An exposed β-sheet with a helix beside it poses a mixed chemical problem: a binder must cover aromatic and aliphatic side chains while accommodating backbone polar groups and nearby charges. Here that surface belongs to a bacterial fluoroacetyl-CoA-specific thioesterase-like domain-containing protein, and the binder is a nanobody. All structures and changes in binding are computed, and none is confirmed by measurement.

Target sequence: MERESELIGAVGFSVMTVRPGDTSLAIGIGDLPIVSTSYFVNLMESASVAAISEFLEPGETTRLVRVELEAIDAVGIGTEIRATAKCSGLSGRDLTFECDIYDGERHIAHALMKRAAVERVSFLARTAAQSFTSSKPLS

Starting nanobody: EVQLVESGGGLVQPGGSLTLSCAASGFTISDYVMAWYRQAPGKKRELVAYISSSGKTWYMKSVKGRFTISRDNAKNSVYLQMNSLRAEDTAVYYCAAQNPYEPRNYWGQGTLVTVSS

Co-folded model of the target and the binder:
């Protein structure tokens, strides 16, 4: 509960410069030499983690479970863009983030993100067990 | 291990100036975005300014034109020149380092700036 007051309102940011390998063309999901929308998600995730990482318990981490994104404008190779994230809510283990990307004053993207808090070791163990069982040989 | 150590805080009168310094050890700042945050009593921590690895800067609206962030990669340090200080600038100022491909922030312990009439 006291942690909740530190999480809600927490802010973070992240910055990237678009490299030739970051484009939709380069990663094979379109023909445009503009940054793939997937990298907007990555950058906003980085900003969201930056906002709250110091308030997490030892062994605790978060994973992205929901994104509602609007890609407002395109960004080309060599452009430096900035994501900001604000933790706007906490419900159980779910953290809600309001995220934006800018190129200077130009609004590039907006998103609402939900991240679920998990205990790293137990989460990874469960994931490994599921992968093992889902690859059972035919009997 | 990794450290960021802020210095240069203190008591100053309105309209005065201060220079904050942040020295990094345990890592090299050259590939990092370096930032200053501040937290006033009873308020949430807010981003004040950053300087990217290429030297591009950003400032929050209320400090733009009054504050200047700079970096010296050779000294592994970042600076915040604060001019025309106002009472509203009173806060603990924190240095932070961030790489967008590794979402781990490094934080300093903070340095107190008090602007009082």
């Amino acid at each position: 509960m006291e942690r909740e007051s530190e999480l809600i309102g927490a802010v973070g940011f992240s910055v990237m410069t678009v490299r030739p390998g970051d484009t939709s063309l380069a990663i094979g999901i379109g023909d445009l030499p503009i940054v793939s929308t997937s990298y907007f998600v990555n950058l906003m995730e980085s900003a969201s983690v930056a906002a709250i990482s110091e308030f997490l318990e030892p062994g605790e981490t978060t994973r992205l479970v929901r994104v509602e994104l609007e890609a407002i404008d395109a960004v080309g190779i060599g452009t430096e863009i900035r994501a900001t994230a604000k933790c706007s809510g906490l419900s159980g283990r779910d953290l809600t983030f309001e995220c934006d990307i800018y190129d200077g004053e130009r609004h590039i993207a907006h998103a609402l993100m939900k991240r679920a808090a998990v205990e790293r070791v137990s989460f990874l163990a469960r994931t490994a067990a599921q992968s093992f069982t889902s690859s059972k040989p035919l009997s | 291990e990794v450290q960021l150590v802020e210095s240069g805080g203190g008591l100053v009168q309105p309209g005065g100036s201060l220079t904050l310094s942040c020295a990094a050890s345990g890592f090299t700042i050259s590939d990092y975005v370096m930032a200053w945050y501040r937290q006033a009593p009873g308020k949430k921590r807010e981003l004040v300014a950053y300087i990217s690895s290429s030297g591009k800067t950003w400032y929050m609206k209320s400090v733009k034109g009054r504050f200047t962030i700079s970096r010296d990669n050779a000294k592994n340090s970042v600076y915040l020149q604060m001019n025309s200080l106002r009472a509203e600038d009173t806060a603990v100022y924190y240095c932070a380092a961030q790489n967008p491909y590794e979402p781990r922030n490094y934080w300093g312990q903070g340095t107190l700036v008090t602007v009082s009439s």

Numbering is sequential along each chain, not an antibody scheme. At the start, nanobody Val33, Ala35, Tyr37, Leu47 and Tyr50 surround target Phe13. Each step alters the nanobody, working from the best design so far.

The first step changes Gln98 to Met in CDR3. The glutamine hydrogen-bonds to the backbone of target Phe13 and rests against Ser14. Predicted binding is reduced, and the starting design stays. No reliable complex is modelled; losing the hydrogen bond while keeping a long side chain may be the cost.

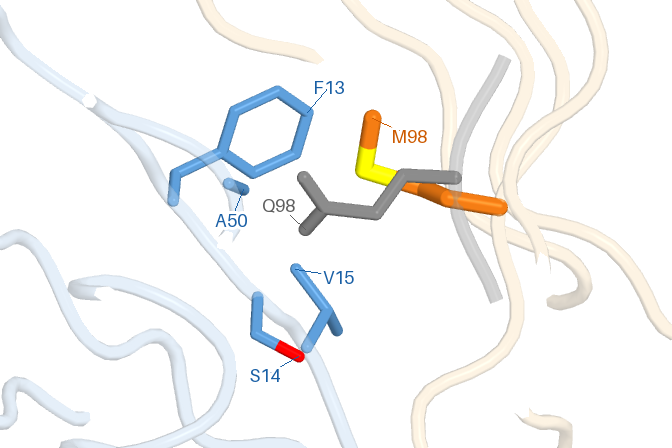
Gln98 to Met beside target Phe13, Ser14 and Val15, with the old side chain gray, the new one orange and target residues blue. Dashes in these pictures mark polar contacts in a single prediction; the text counts only contacts that most of the models share.

Gln98 to Gly removes the same side chain from target Phe13 and Ser14. This replacement is expected to help and is carried forward. Gly98 only grazes Phe13, and the nanobody shifts: its Ala96 meets target Phe13 and its Trp58 meets target Gly104, while its Lys44 gives up backbone hydrogen bonds and approaches target Lys86. Removing bulk may allow a better overall fit.

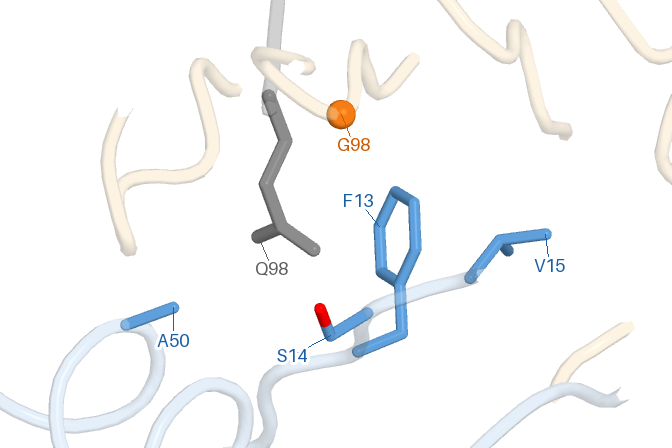
Gln98 to Gly beside target Phe13, Ser14 and Val15.

Next come Trp58 to Gly and Gly98 to Phe. The CDR2 tryptophan covers target Gly104 and Glu105 and hydrogen-bonds to the Gly104 backbone; the glycine skims target Phe13. The pair is predicted to be very damaging and is dropped. No dependable pose emerges, and either the lost ring or crowding at position 98 could be responsible.

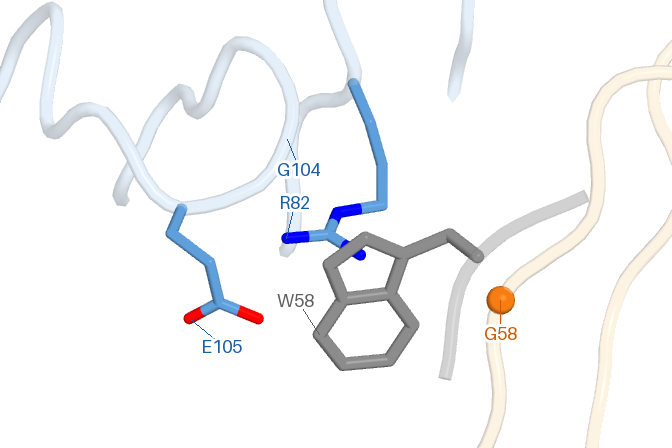
Trp58 to Gly near target Arg82, Gly104 and Glu105.

Ser52 to His enlarges a CDR2 residue in light contact with target Glu80. The change is expected to hurt, so serine stays. Histidine touches Glu80 just as lightly, and the contacts do not explain the loss.

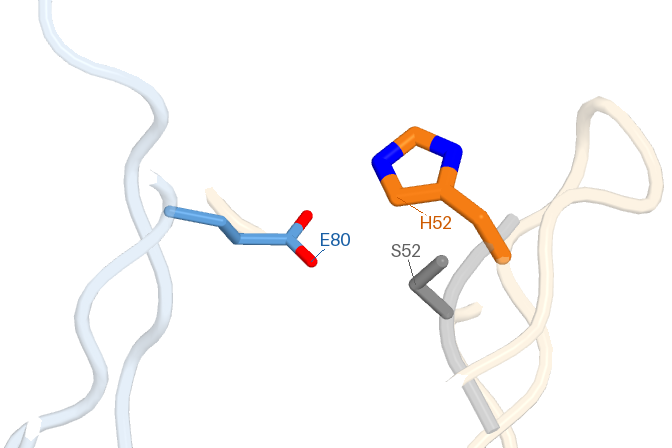
Ser52 to His beside target Glu80.

Tyr101 to Ser and Pro103 to Ala are made together in CDR3. The tyrosine has no steady partner, while the proline lies against target Ser46 and Val49 on the helix. Predicted binding is improved, and both are kept. Ala103 retains the helix contacts, Ser101 finds no partner, and nanobody Pro100 now reaches target Val15. The loop may settle more comfortably, though neither replacement can be credited alone.

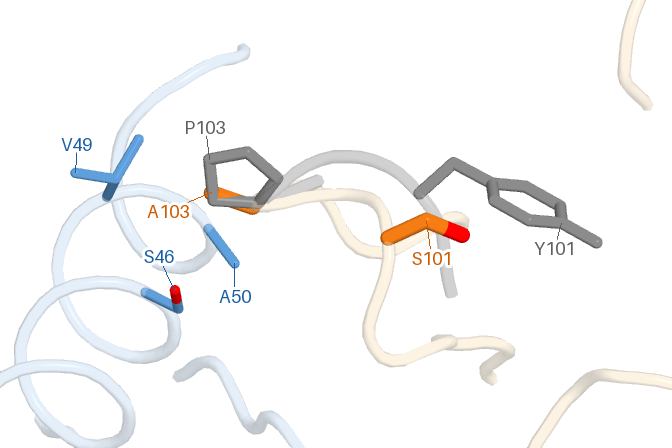
Pro103 to Ala and Tyr101 to Ser, with target Ser46, Val49 and Ala50.

Ala103 to Phe puts a ring where alanine meets target Ser46 and Val49. This is predicted to be damaging, and alanine remains. Phe103 keeps Val49 and makes a backbone-to-backbone hydrogen bond with target Ala50, but loses Ser46. A large side chain may displace the loop along the helix.

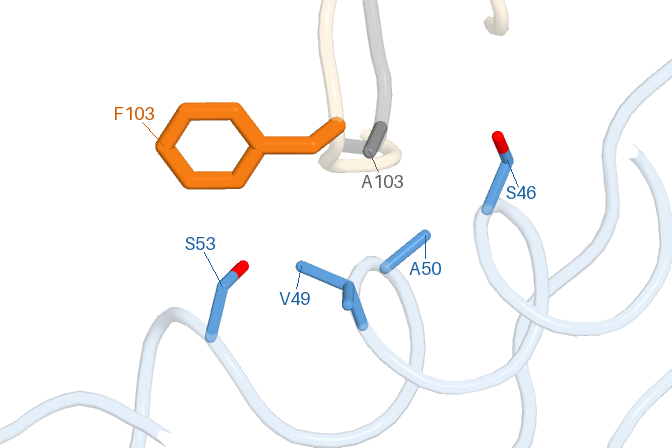
Ala103 to Phe near target Ser46, Val49, Ala50 and Ser53.

The next step pairs Gly98 to Tyr with Asn99 to Asp. The glycine brushes target Phe13, and the asparagine has no lasting contact. Predicted binding is greatly reduced, and neither is kept. Tyr98 lies against target Phe13 and Ser14, Asp99 stays unengaged, and nanobody Pro100 leaves target Val15. Although contacts form elsewhere, the ring may disturb the seating of CDR3.

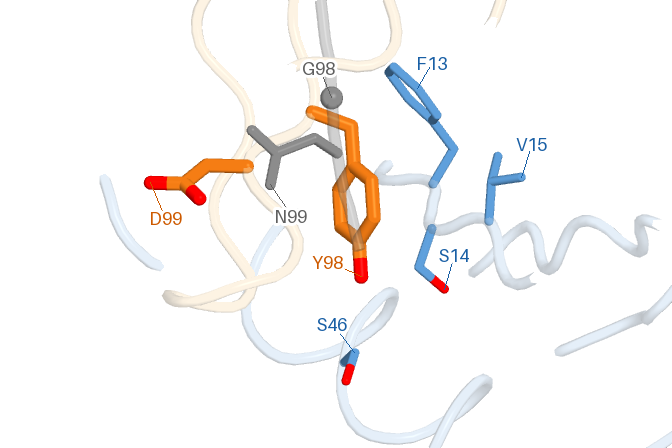
Gly98 to Tyr and Asn99 to Asp, with target Phe13, Ser14 and Val15.

Gly98 to Tyr, at the edge of target Phe13, is then combined with Ile29 to Val, at a CDR1 position without steady target contact. The combination is expected to hurt and is set aside. Tyr98 spans target Phe13 to Val15, but nanobody Val33, Tyr37 and Pro100 lose their respective contacts with target Phe13, Val11 and Val15. Val29 has no partner, and why the loss is milder than in the preceding step is unclear.

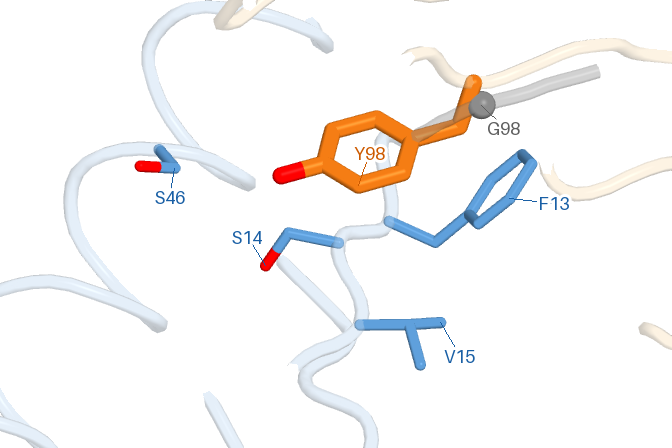
Gly98 to Tyr near target Phe13, Ser14, Val15 and Ser46.

In CDR2, Ser52 to Thr accompanies Ser54 to Asn. In the best design so far, Ser52 hydrogen-bonds to target Glu80 and Ser54 has no regular partner. The pair is predicted to be strongly damaging, so both serines stay. Thr52 hardly reaches Glu80, and Asn54 gains no contact. The added methyl group may turn the hydroxyl away from the carboxylate, although its effect is not isolated.

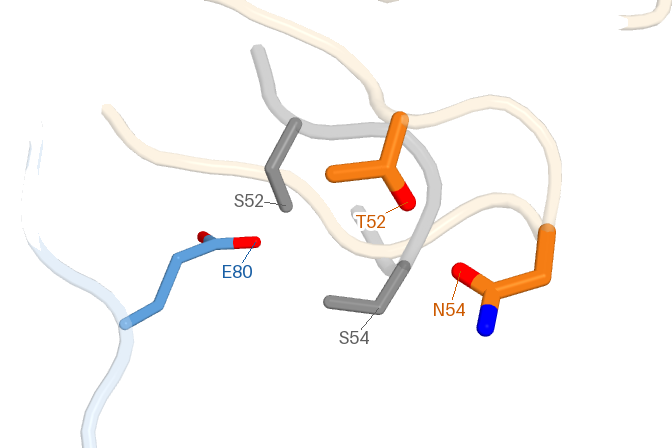
Ser52 to Thr and Ser54 to Asn, with target Glu80.

Tyr59 to Phe, Ala103 to Gly and Asn105 to Gly follow. The tyrosine grazes target Glu105, the alanine meets target Ser46 and Val49, and the asparagine lies against target Phe13 and hydrogen-bonds to its backbone. Predicted binding is sharply reduced, and all are discarded. The variant cannot be placed reliably; the glycines probably remove useful contacts and loosen CDR3.

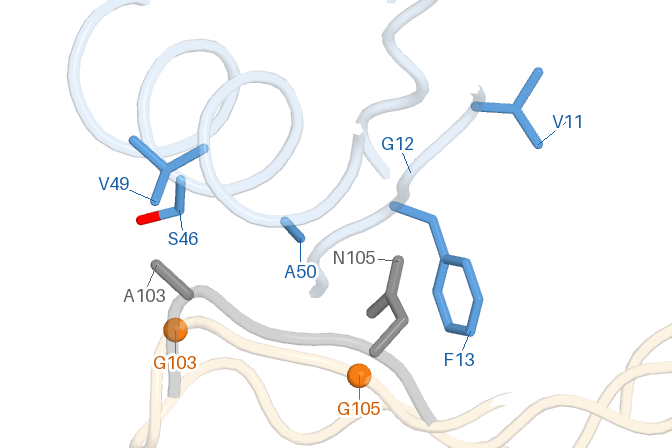
Ala103 to Gly and Asn105 to Gly, overlaid on the earlier pose near target Phe13, Ser46 and Val49.

Ala97 to Val and Ala103 to Ile add branched side chains where one alanine skims target Phe13 and the other meets Ser46 and Val49. Together they are expected to hurt badly, and both alanines remain. No convincing pose is found, perhaps because the space between strand and helix is tight.

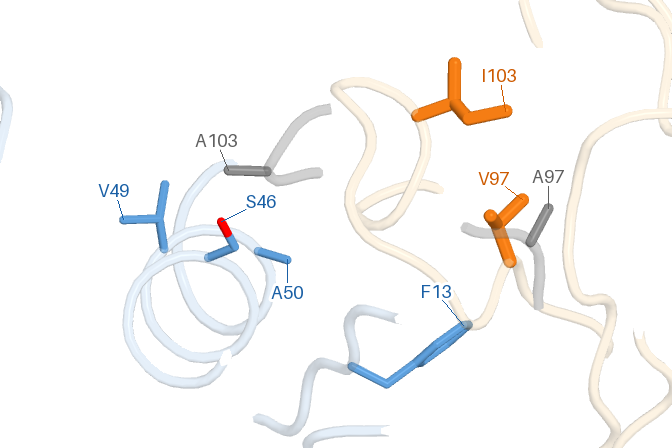
Ala103 to Ile and Ala97 to Val, overlaid on the earlier pose near target Phe13, Ser46 and Val49.

Tyr50 to Lys and Ser52 to Tyr alter the ring lying against target Arg82 and the hydroxyl bonded to target Glu80. The predicted damage is large, and the pair is rejected. The pose is uncertain, but lysine would bring positive charge near the arginine, and tyrosine is probably too long to reproduce the serine's bond.

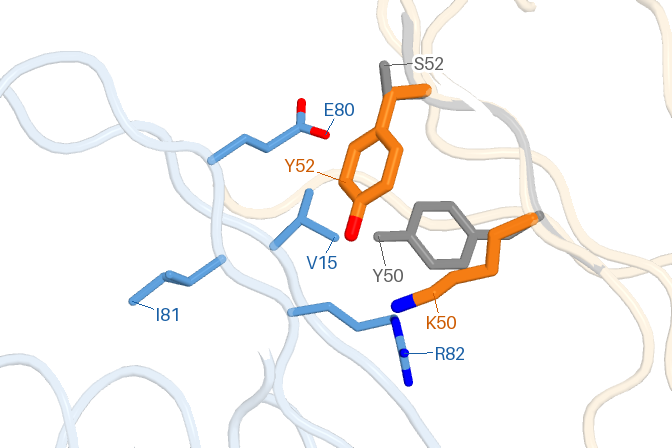
Tyr50 to Lys and Ser52 to Tyr, overlaid on the earlier pose near target Val15, Glu80 and Arg82.

Gly98 to Tyr is now made alone, where glycine just touches target Phe13. Predicted binding is greatly reduced, and glycine stays. The ring contacts target Phe13, Ser14 and Val15, while nanobody Pro100 again loses Val15. Tyrosine is thus sufficient for the predicted loss, possibly because it props the loop out of position.

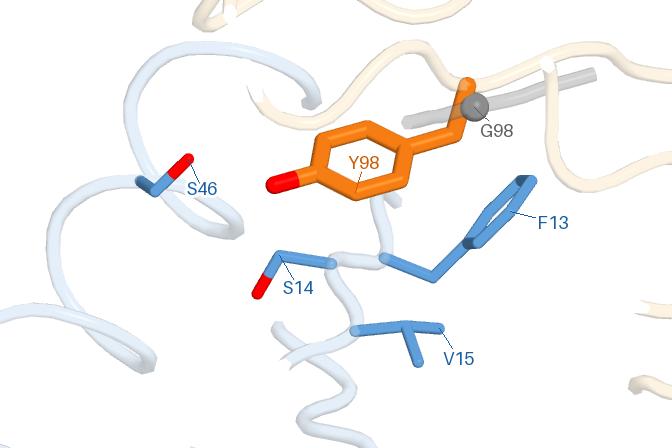
Gly98 to Tyr beside target Phe13, Ser14 and Val15.

Another step combines Val33 to Trp, Pro100 to Glu and Arg104 to Met. The valine covers target Phe13 and Val15, the proline meets Val15, and the arginine brushes target Ala50 and Ser53. This set is expected to hurt severely and is not kept. No trustworthy complex results; excess bulk or new charge at the hydrophobic patch could explain it.

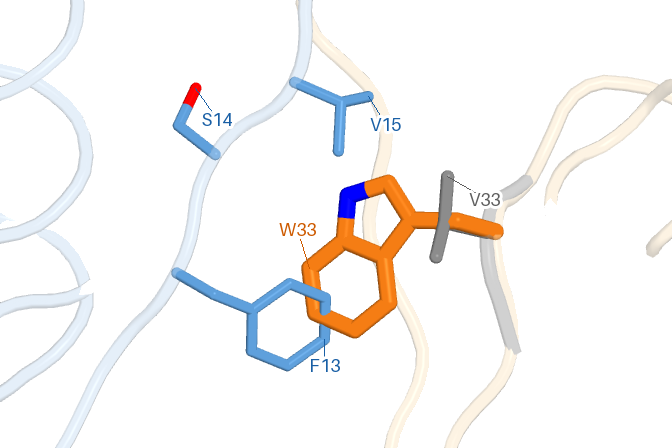
Val33 to Trp, overlaid on the earlier pose near target Phe13, Ser14 and Val15.

Val33 to Ile, Trp58 to Arg and Ala103 to Asn span the interface. The valine sits on target Phe13 and Val15, the tryptophan on target Gly104 and Glu105 with a hydrogen bond to the latter, and the alanine on target Ser46 and Val49. Predicted binding is much reduced, and none is retained. Without a credible pose, the loss cannot be assigned to any one replacement.

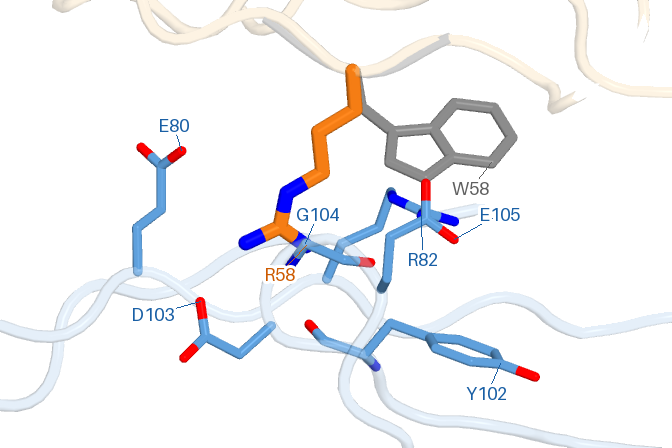
Trp58 to Arg, overlaid on the earlier pose near target Arg82, Gly104 and Glu105.

Ile29 to Val, Ala96 to Met and Asn99 to Asp are made together. Of the old residues, only the alanine has a steady contact, with target Phe13. The set is predicted to be advantageous and is carried forward. Met96 keeps that contact, while Val29 and Asp99 remain unengaged. Nanobody Leu47 and Tyr50 close onto Phe13 as Tyr37 leaves it; nanobody Lys56 gains target Glu80, and Pro100 loses target Val15. Flexible methionine may enclose the ring better, though its contribution is not isolated. The Pro100 contact appears dispensable.

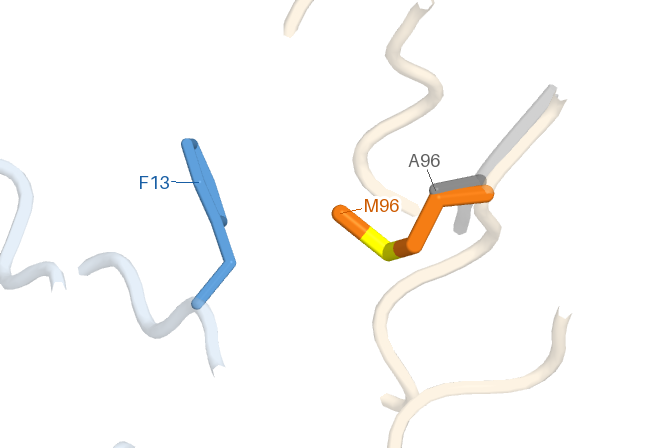
Ala96 to Met beside target Phe13.

Met96 to Ala is paired with Gly98 to Asp. The methionine rests on target Phe13, and the glycine now has no steady contact. The pair is expected to hurt greatly and is dropped. Both new residues touch Phe13, and Asp98 hydrogen-bonds to the backbone of target Val15. However, nanobody Tyr50 leaves Phe13 and Trp58 loses its bond to target Glu105. A partly buried carboxylate, the smaller side chain at 96, or both may outweigh the new bond.

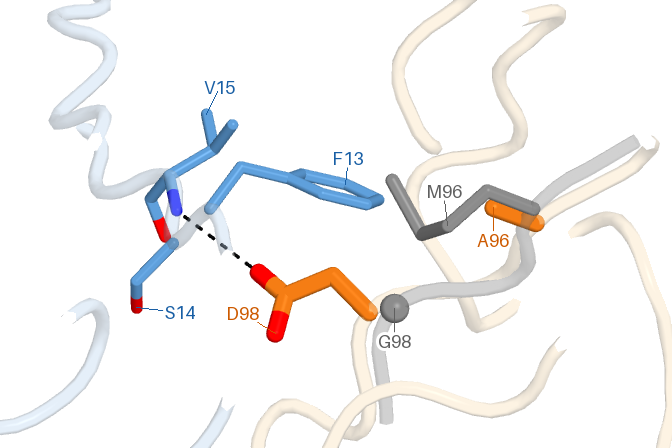
Gly98 to Asp and Met96 to Ala, with target Phe13, Ser14 and Val15.

The best design overall carries Ile29 to Val, Ala96 to Met, Gln98 to Gly, Asn99 to Asp, Tyr101 to Ser and Pro103 to Ala. Its predicted binding is greatly improved over the start, and its interface is modelled with confidence.

Final nanobody: EVQLVESGGGLVQPGGSLTLSCAASGFTVSDYVMAWYRQAPGKKRELVAYISSSGKTWYMKSVKGRFTISRDNAKNSVYLQMNSLRAEDTAVYYCMAGDPSEARNYWGQGTLVTVSS

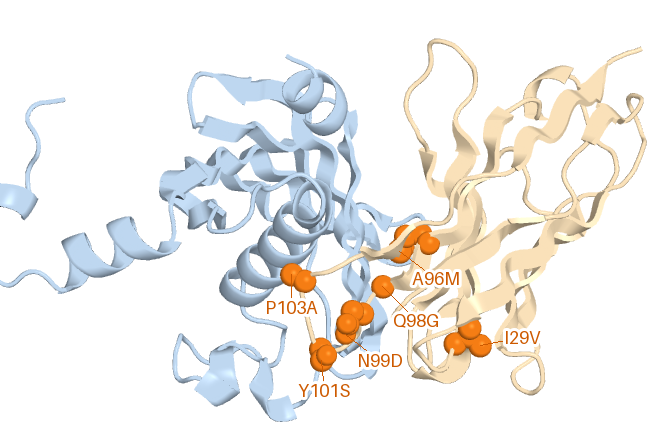
The final complex, with the target pale blue, the nanobody pale orange and side chains that differ from the start as orange spheres.

The predictions favor a hydrophobic enclosure for target Phe13, built from nanobody Val33, Leu47, Tyr50 and Met96, with Asn105 bonding to its backbone and the nanobody's aromatic Tyr37 and Trp107 covering target Val11. In CDR2 they favor the small hydroxyl of Ser52 for target Glu80, and the rings of Tyr50 and Trp58 against target Arg82, with Trp58 also bonding to target Gly104 and Glu105. In CDR3 they favor glycine at 98 beside the strand and alanine at 103 against the helix. They disfavor larger side chains at 52, 98 and 103, even those that add contacts. On the weaker evidence of combined replacements, they also disfavor positive charge near target Arg82 and removal of the nanobody's Trp58 or Asn105 side chains.